The target is a Duganella HigB family toxin from a type II toxin-antitoxin system: MQLIATNLLDDFCMRHPNARIPIAHWRKVMAGAFFPDYVHLRRTFRHADYAAPFTIFNVGGNNYRIISRIEYSRDIAQIRWVLTHSEYDKWTRRFLKGEIKS

The starting design is a 94-residue minibinder: NNDGDEGLTPEEKALKDKISVWIFNQVQAVNQDLVAAVRAGTLDEKVYKALVKRLRGLYAIAKAIRLDVMQEDAIAKMKFFKKTLKEEEAERAQ

Computed backbone of the complex, before any changes:
């Protein structure tokens, strides 16, 4: 799958060095994979979640979240946010309130 | 720990995939109704219970045909809905 905005991963890893290994693993798996839909993606990323239009990946156990917009028909994943667990809790409230732009 | 695909024919695997997609779409419809209720300020215990009842039905289907990922998805959504109800009740009490 082609990854867009991978600079967000690099920037996050500079701020969070402990994220480097698990994010590098996620990046390798995503770049080398093809998924026809979310159900097939969940076979590889068992703990991923979906909050339309975003796919949310657990990375480094429960410590980090990568939030992407995936266009399965184009085989692309646009990275939108890379968050700590506490940042993700705040993001979720904003999402529910309609404060997150697609 | 797996979705129970061992020993299935290609046709049976394809059917389980189609049913998984259908369950996923139904869970998303329930989630959209939760989000709409939050945004409208109408999420209360009655609405919550109705949404959870729909998720329990989807869970039962996923369990009956051994769709482990879809079972986990339904459980996670029920927990998320409970947390969301509590947060909305707390905000209204302010």
């Amino acid at each position: 799958m082609q990854l867009i905005a991978t600079n967000l991963l690099d920037d996050f890893c500079m701020r969070h060095p402990n994220a480097r290994i698990p994010i590098a693993h996620w990046r390798k798996v995503m770049a080398g994979a093809f998924f026809p839909d979310y159900v097939h993606l969940r076979r590889t990323f068992r703990h991923a979640d979906y909050a339309a239009p975003f796919t949310i990946f657990n990375v480094g156990g429960n410590n980090y979240r990568i939030i992407s917009r995936i266009e399965y028909s184009r085989d692309i994943a646009q990275i939108r946010w890379v968050l700590t667990h506490s940042e993700y809790d705040k993001w979720t409230r904003r999402f529910l309130k309609g404060e997150i732009k697609s | 720990n797996n979705d129970g695909d061992e020993g299935l024919t290609p046709e049976e695997k394809a059917l389980k995939d189609k049913i998984s997609v259908w369950i996923f779409n139904q869970v998303q419809a329930v989630n959209q109704d939760l989000v709409a209720a939050v945004r409208a300020g109408t999420l209360d215990e009655k609405v919550y219970k109705a949404l959870v009842k729909r998720l329990r039905g989807l869970y039962a289907i996923a369990k009956a045909i051994r769709l482990d990922v879809m079972q986990e998805d339904a459980i996670a959504k029920m927990k998320f809905f409970k947390k969301t109800l509590k947060e909305e009740e707390a905000e209204r009490a302010q």

The site spans two stretches of the target. One includes Tyr38, Val39, Asp49 and Tyr50 along with Arg42, Arg43 and Arg46. The other includes Thr92, Phe95 and Leu96 along with Arg93 and Lys97. The binder meets them with helices 1 and 3 and its N-terminal loop. All structures and outcomes here come from computation, not from measurements of affinity. Each mutant carries swaps in the binder and is built from, and compared with, the best design so far.

The mutant with p.Val38Ile and p.Glu72Arg is predicted to bind far more weakly. On helix 3, Glu72 forms a salt bridge with target Arg46, whereas Arg72 hydrogen-bonds to that residue's backbone and puts a positive charge near target Arg42. On helix 1, Ile38 keeps target Leu96 but loses Lys97. Charge repulsion is a plausible cause, though neither swap is tested alone.

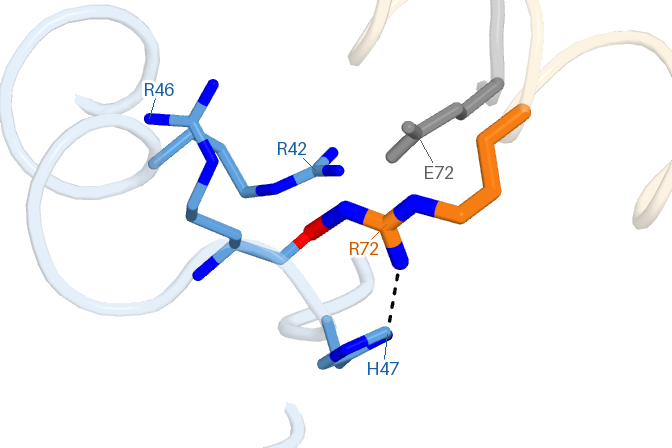
The p.Glu72Arg swap beside target Arg42, Arg46 and His47, with the old side chain gray, the new one orange and target residues blue. Here and below, any dashes link polar atoms that lie close in one sampled model; only those that persist from model to model count as bonds in the text.

Combining p.Gln71Ala and p.Asp73Tyr is predicted to strengthen binding. Position 71 has no lasting target contact either way. On helix 3, Asp73 pairs with target Arg42 but lies near the like-charged Asp49. Tyr73 instead rests against target Tyr38, Arg42 and Asp49 and hydrogen-bonds to Asp49, which may repay the lost salt bridge. Both swaps are carried forward.

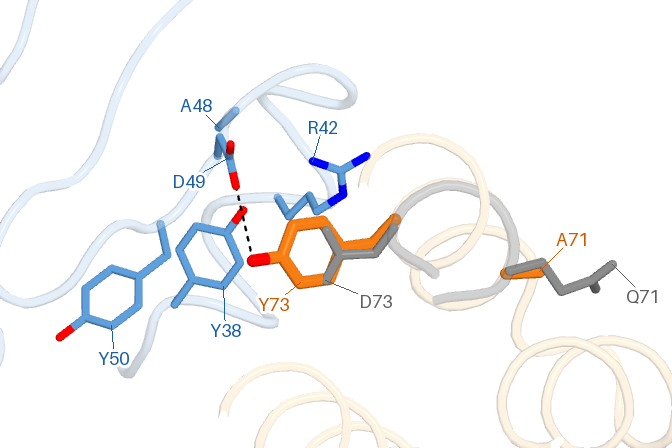
The p.Asp73Tyr and p.Gln71Ala swaps, with target Tyr38, Arg42 and Asp49.

For p.Gln28Asp, p.Arg66Gly and p.Tyr73Asp, the predicted effect is negative. Position 28 still lies against target Tyr50, and loop position 66 stays off the interface. Asp73 trades the ring's packing for a salt bridge with target Arg42, while binder Asp3 and Glu72 lose theirs to target Arg43 and Arg46. The loss cannot be assigned to one swap.

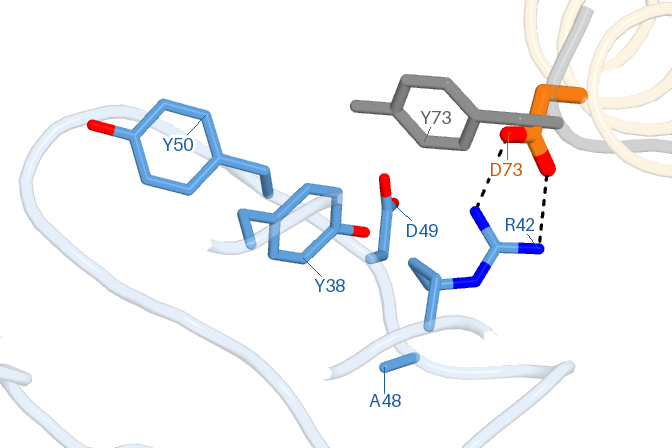
The p.Tyr73Asp swap, with target Tyr38, Arg42 and Asp49.

A mutant pairing p.Phe24Ile with p.Tyr73Asp is expected to be a stronger binder. On helix 1, Ile24 retains target Tyr38 and Val39 and exchanges Tyr50 for Arg42. Asp73 replaces the tyrosine contacts with a salt bridge to target Arg42 and a hydrogen bond to His47, and binder Val35 gains target Phe95. The value of Asp73 may depend on its surroundings. Both swaps are kept, alongside Ala71.

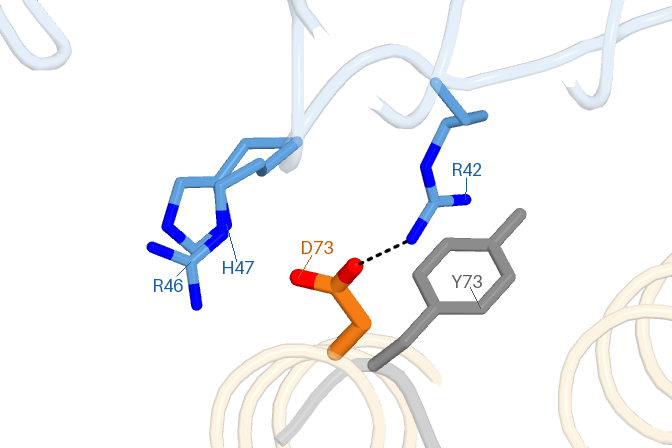
The p.Tyr73Asp swap near target Arg42, Arg46 and His47, with the old binder laid onto the new pose.

Together, p.Arg39Lys, p.Lys77Thr and p.Phe80Leu are predicted to be strongly deleterious. Beforehand, Arg39 hydrogen-bonds to the target backbone at Phe95 and Leu96, Lys77 pairs with target Asp49, and Phe80 covers target Thr92 and Leu96. The mutant cannot be placed reliably, so the loss of these contacts is only an inference.

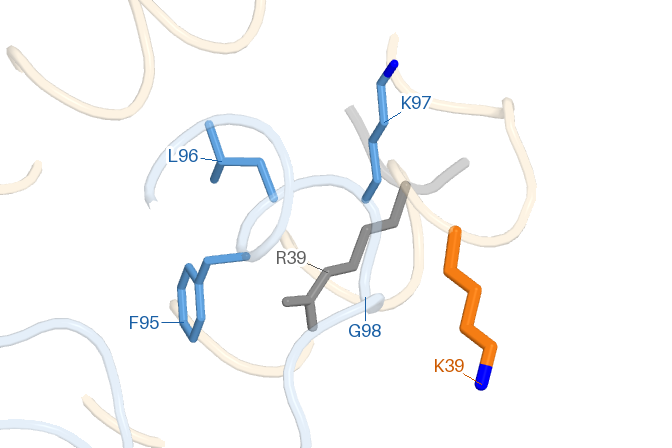
The p.Arg39Lys swap, with target Phe95 through Gly98.

The combination of p.Val69Ser and p.Asp73Tyr is predicted to be neutral. Position 69 gives up packing against target Arg46 and His47 for hydrogen bonding to Arg42. Tyr73 leaves target Arg42 and His47 to lie against Tyr38 and Tyr50, bonding to the latter's backbone. Gains and losses may cancel, and neither swap is kept.

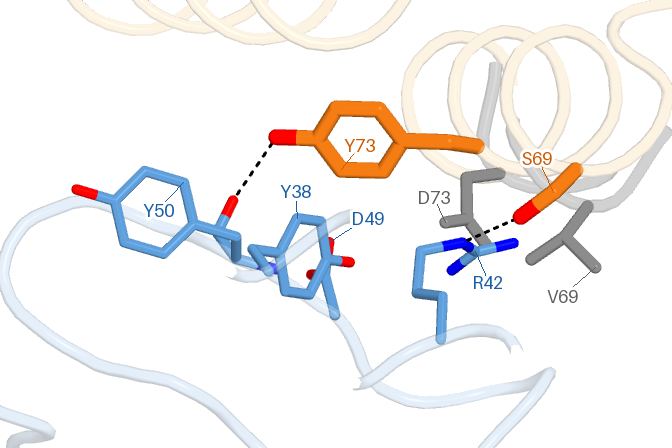
The p.Asp73Tyr and p.Val69Ser swaps near target Tyr38, Arg42 and Tyr50, with the old binder laid onto the new pose.

Introducing p.Glu87Met and p.Glu91Asn is predicted to weaken binding. Met87 still leans on target Arg93 but cannot form a salt bridge, and Asn91 loses target Arg93 and Lys97 altogether. Binder Glu88 also loses its pairing with target Arg93. This end of helix 3 appears to need negative charge.

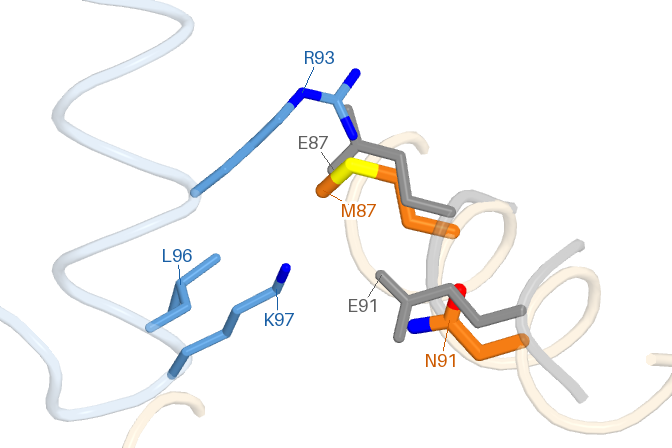
The p.Glu87Met and p.Glu91Asn swaps, with target Arg93, Leu96 and Lys97.

With p.Arg39Glu and p.Glu88Ile, the design is expected to be a much weaker binder. The first swap removes the donor group that bonds to the target backbone, and the second removes a partner of target Arg93 and Lys97. Either could matter, but no dependable model of the complex emerges.

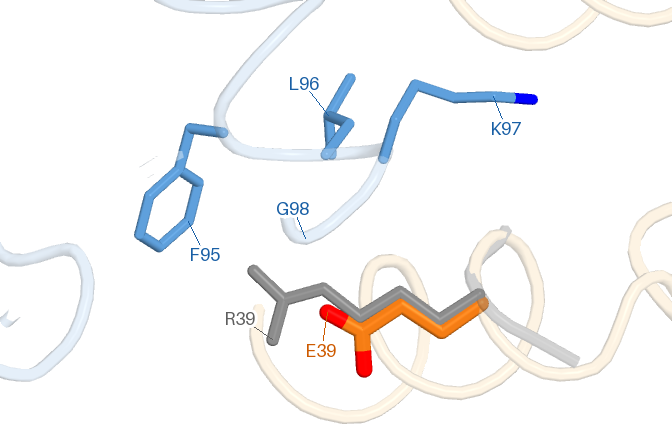
The p.Arg39Glu swap near target Phe95 through Gly98, with the mutant laid onto the earlier pose.

The mutant carrying p.Asp3Ser and p.Asp73Tyr is predicted to bind more weakly. Ser3 loses the loop's salt bridge with target Arg46. Tyr73 replaces its own salt bridge with packing against target Tyr38 and Arg42 and a bond to the Tyr50 backbone. Removing two acids near the target's arginines may be more than the ring can offset.

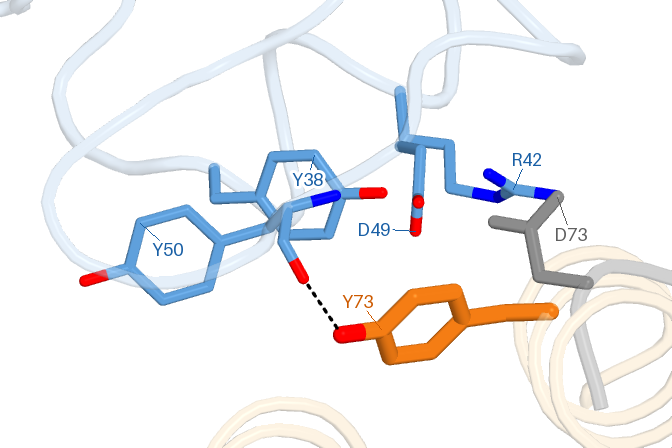
The p.Asp73Tyr swap near target Tyr38, Arg42 and Tyr50, with the old binder laid onto the new pose.

The predicted effect of p.Asn31Tyr, p.Arg39Tyr and p.Glu91Asp is strongly negative. Position 31 shifts from grazing target Tyr50 to contacting Ala51, and Asp91 preserves the salt bridges with target Arg93 and Lys97. Tyr39 loses the backbone hydrogen bonds and only brushes target Gly98, making it the likeliest cause, although it is not isolated.

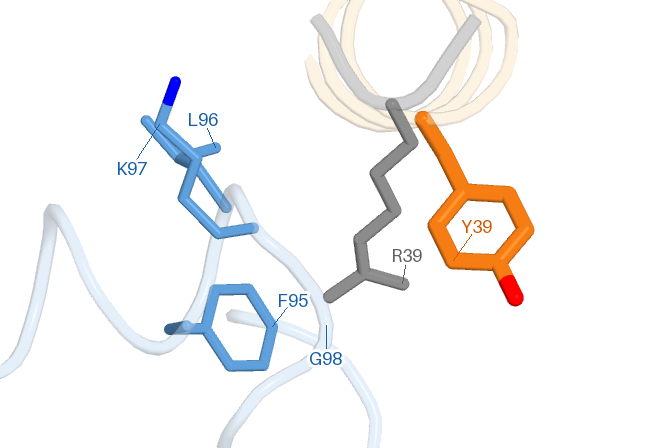
The p.Arg39Tyr swap, with target Phe95 through Gly98.

Combining p.Asp17Asn, p.Arg39Asn and p.Glu87Tyr is predicted to weaken binding greatly. The swaps remove acids paired with target Arg43 and Arg93 and shorten the side chain that reaches the target backbone at Phe95 and Leu96. The mutant's placement is too uncertain to describe new contacts.

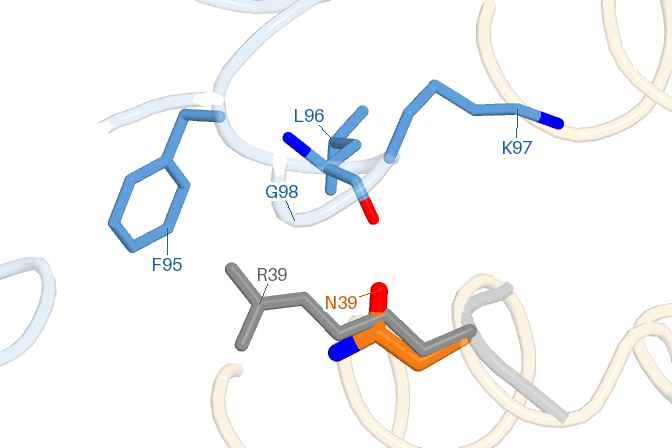
The p.Arg39Asn swap near target Phe95 through Gly98, with the mutant laid onto the earlier pose.

With p.Val69Ile and p.Asp73Glu, predicted binding is essentially unchanged. Ile69 sits against target Arg46 and His47 as valine does. Glu73 keeps the salt bridge with target Arg42, though it loses the His47 bond and approaches Asp49. Similar chemistry seems tolerated here, but the swaps are not retained.

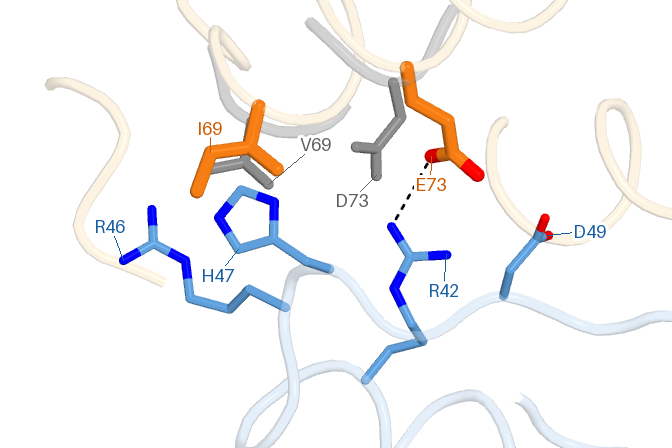
The p.Asp73Glu and p.Val69Ile swaps, with target Arg42, Arg46, His47 and Asp49.

The mutant with p.Asp17Lys, p.Leu34Asn and p.Val69Gly is predicted to bind far more weakly. On helix 1, Lys17 turns a salt bridge with target Arg43 into a meeting of like charges. Gly69 has no side chain to lay against target Arg46 and His47, while position 34 still only grazes target Leu96. Repulsion and lost packing may both contribute.

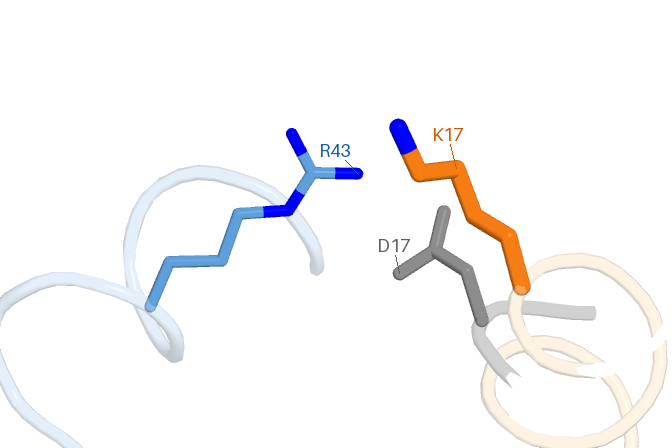
The p.Asp17Lys swap, with target Arg43.

The pair p.Val35Ala and p.Val38Ala is predicted to be highly deleterious. Ala35 keeps target Phe95 and adds Ala52, and Ala38 keeps target Leu96. However, binder Arg39 loses its backbone hydrogen bonds, and binder Glu88 its salt bridge with target Arg93. The valines may hold helix 1 at the spacing Arg39 needs.

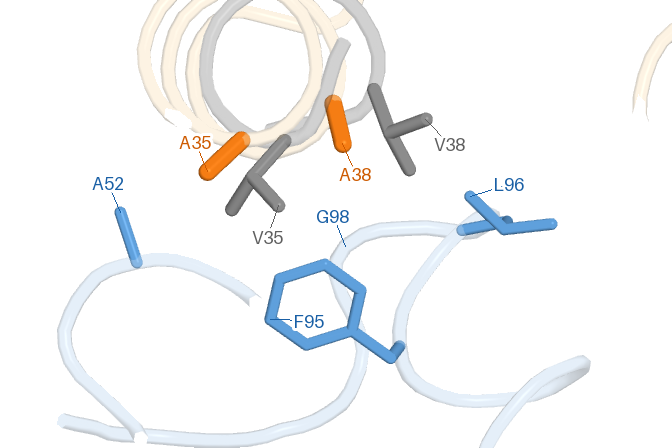
The p.Val38Ala and p.Val35Ala swaps near target Ala52, Phe95 and Leu96, with the old binder laid onto the new pose.

A mutant with p.Val35Ile and p.Phe80Tyr is expected to be a weaker binder. Ile35 reaches target Leu96 as well as Phe95, but Tyr80 only skims target Thr92 and Leu96, where phenylalanine sits closely. The added hydroxyl may fit this patch poorly.

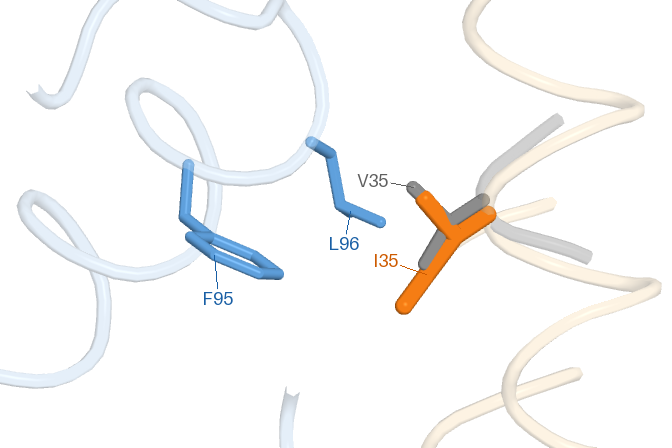
The p.Val35Ile swap, with target Phe95 and Leu96.

Together, p.Ile24Phe, p.Leu67Ser and p.Asp68Glu are predicted to be beneficial. Phe24 keeps target Tyr38 and regains Tyr50 in place of Val39 and Arg42. Loop position 67 remains off the interface, and Glu68 just reaches target Arg46. Binder Asp3 and Asp5 gain salt bridges with target Arg43, while other contacts lapse, including binder Asp73 with target His47. The contacts single out no cause. All three swaps are carried forward.

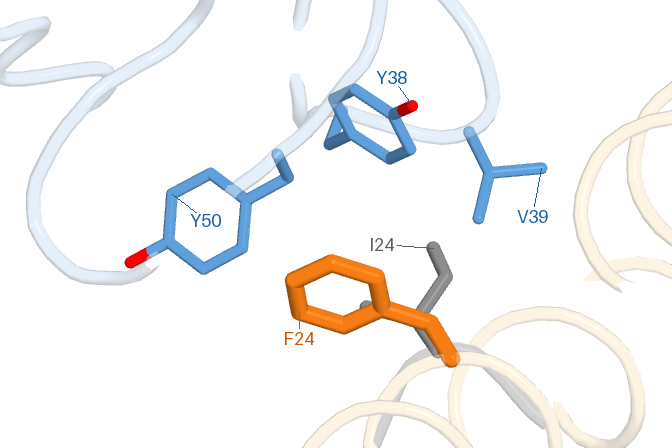
The p.Ile24Phe swap near target Tyr38, Val39 and Tyr50, with the old binder laid onto the new pose.

The set p.Leu34Met, p.Lys77His and p.Phe80Lys is predicted to be neutral. His77 loses the salt bridge with target Asp49, which Lys80 takes over after leaving target Thr92 and Leu96. Met34 meanwhile makes fuller contact with target Leu96. The swaps may compensate for one another, and none is kept.

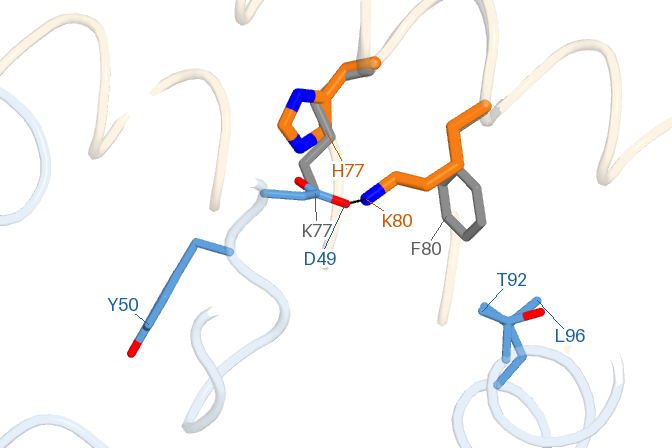
The p.Phe80Lys and p.Lys77His swaps, with target Asp49, Tyr50, Thr92 and Leu96.

The best design overall is predicted to bind far more tightly than the start: NNDGDEGLTPEEKALKDKISVWIFNQVQAVNQDLVAAVRAGTLDEKVYKALVKRLRGLYAIAKAIRSEVMAEDAIAKMKFFKKTLKEEEAERAQ

Because positions 24 and 73 return to their original residues, it differs only by p.Leu67Ser, p.Asp68Glu and p.Gln71Ala. None of these makes a firm target contact, so direct contacts do not explain the gain. An effect on how helix 3 sits is possible.

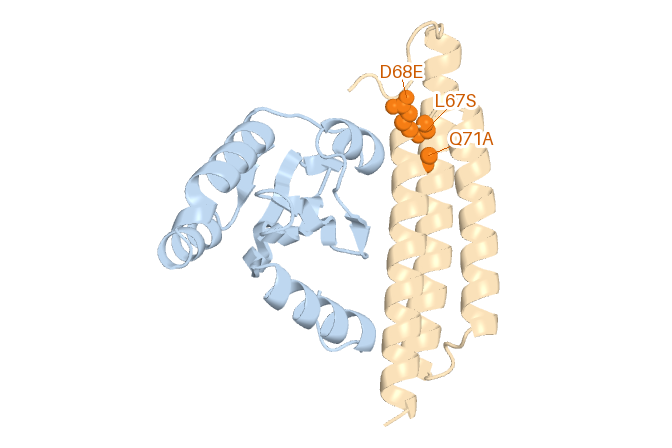
The final complex, with the target pale blue, the binder pale orange and side chains that differ from the start as orange spheres.

The predictions favor a binder that meets this target's basic residues with acids: Asp3, Asp5 and Asp17 at target Arg43, Glu72 at target Arg46, and glutamates at 87, 88 and 91 near target Arg93 and Lys97. Binder position 73 accepts aspartate or glutamate opposite target Arg42, while tyrosine gives mixed results. Target Asp49 is met by a lysine, from position 77 or possibly 80.

They also favor Arg39 against the target backbone at Phe95 and Leu96, supported by Val35 and Val38. Every mutant replacing this arginine is predicted to bind far more weakly, although each carries other swaps. Nonpolar side chains complete the interface: phenylalanine or isoleucine at 24 against target Tyr38, valine or isoleucine at 69 against target Arg46, and Phe80 against target Thr92 and Leu96. The predictions argue against positive charge at binder positions 17 and 72, removing the acids at 87 and 91, shrinking Val35 and Val38 together, and pairing Ile35 with Tyr80.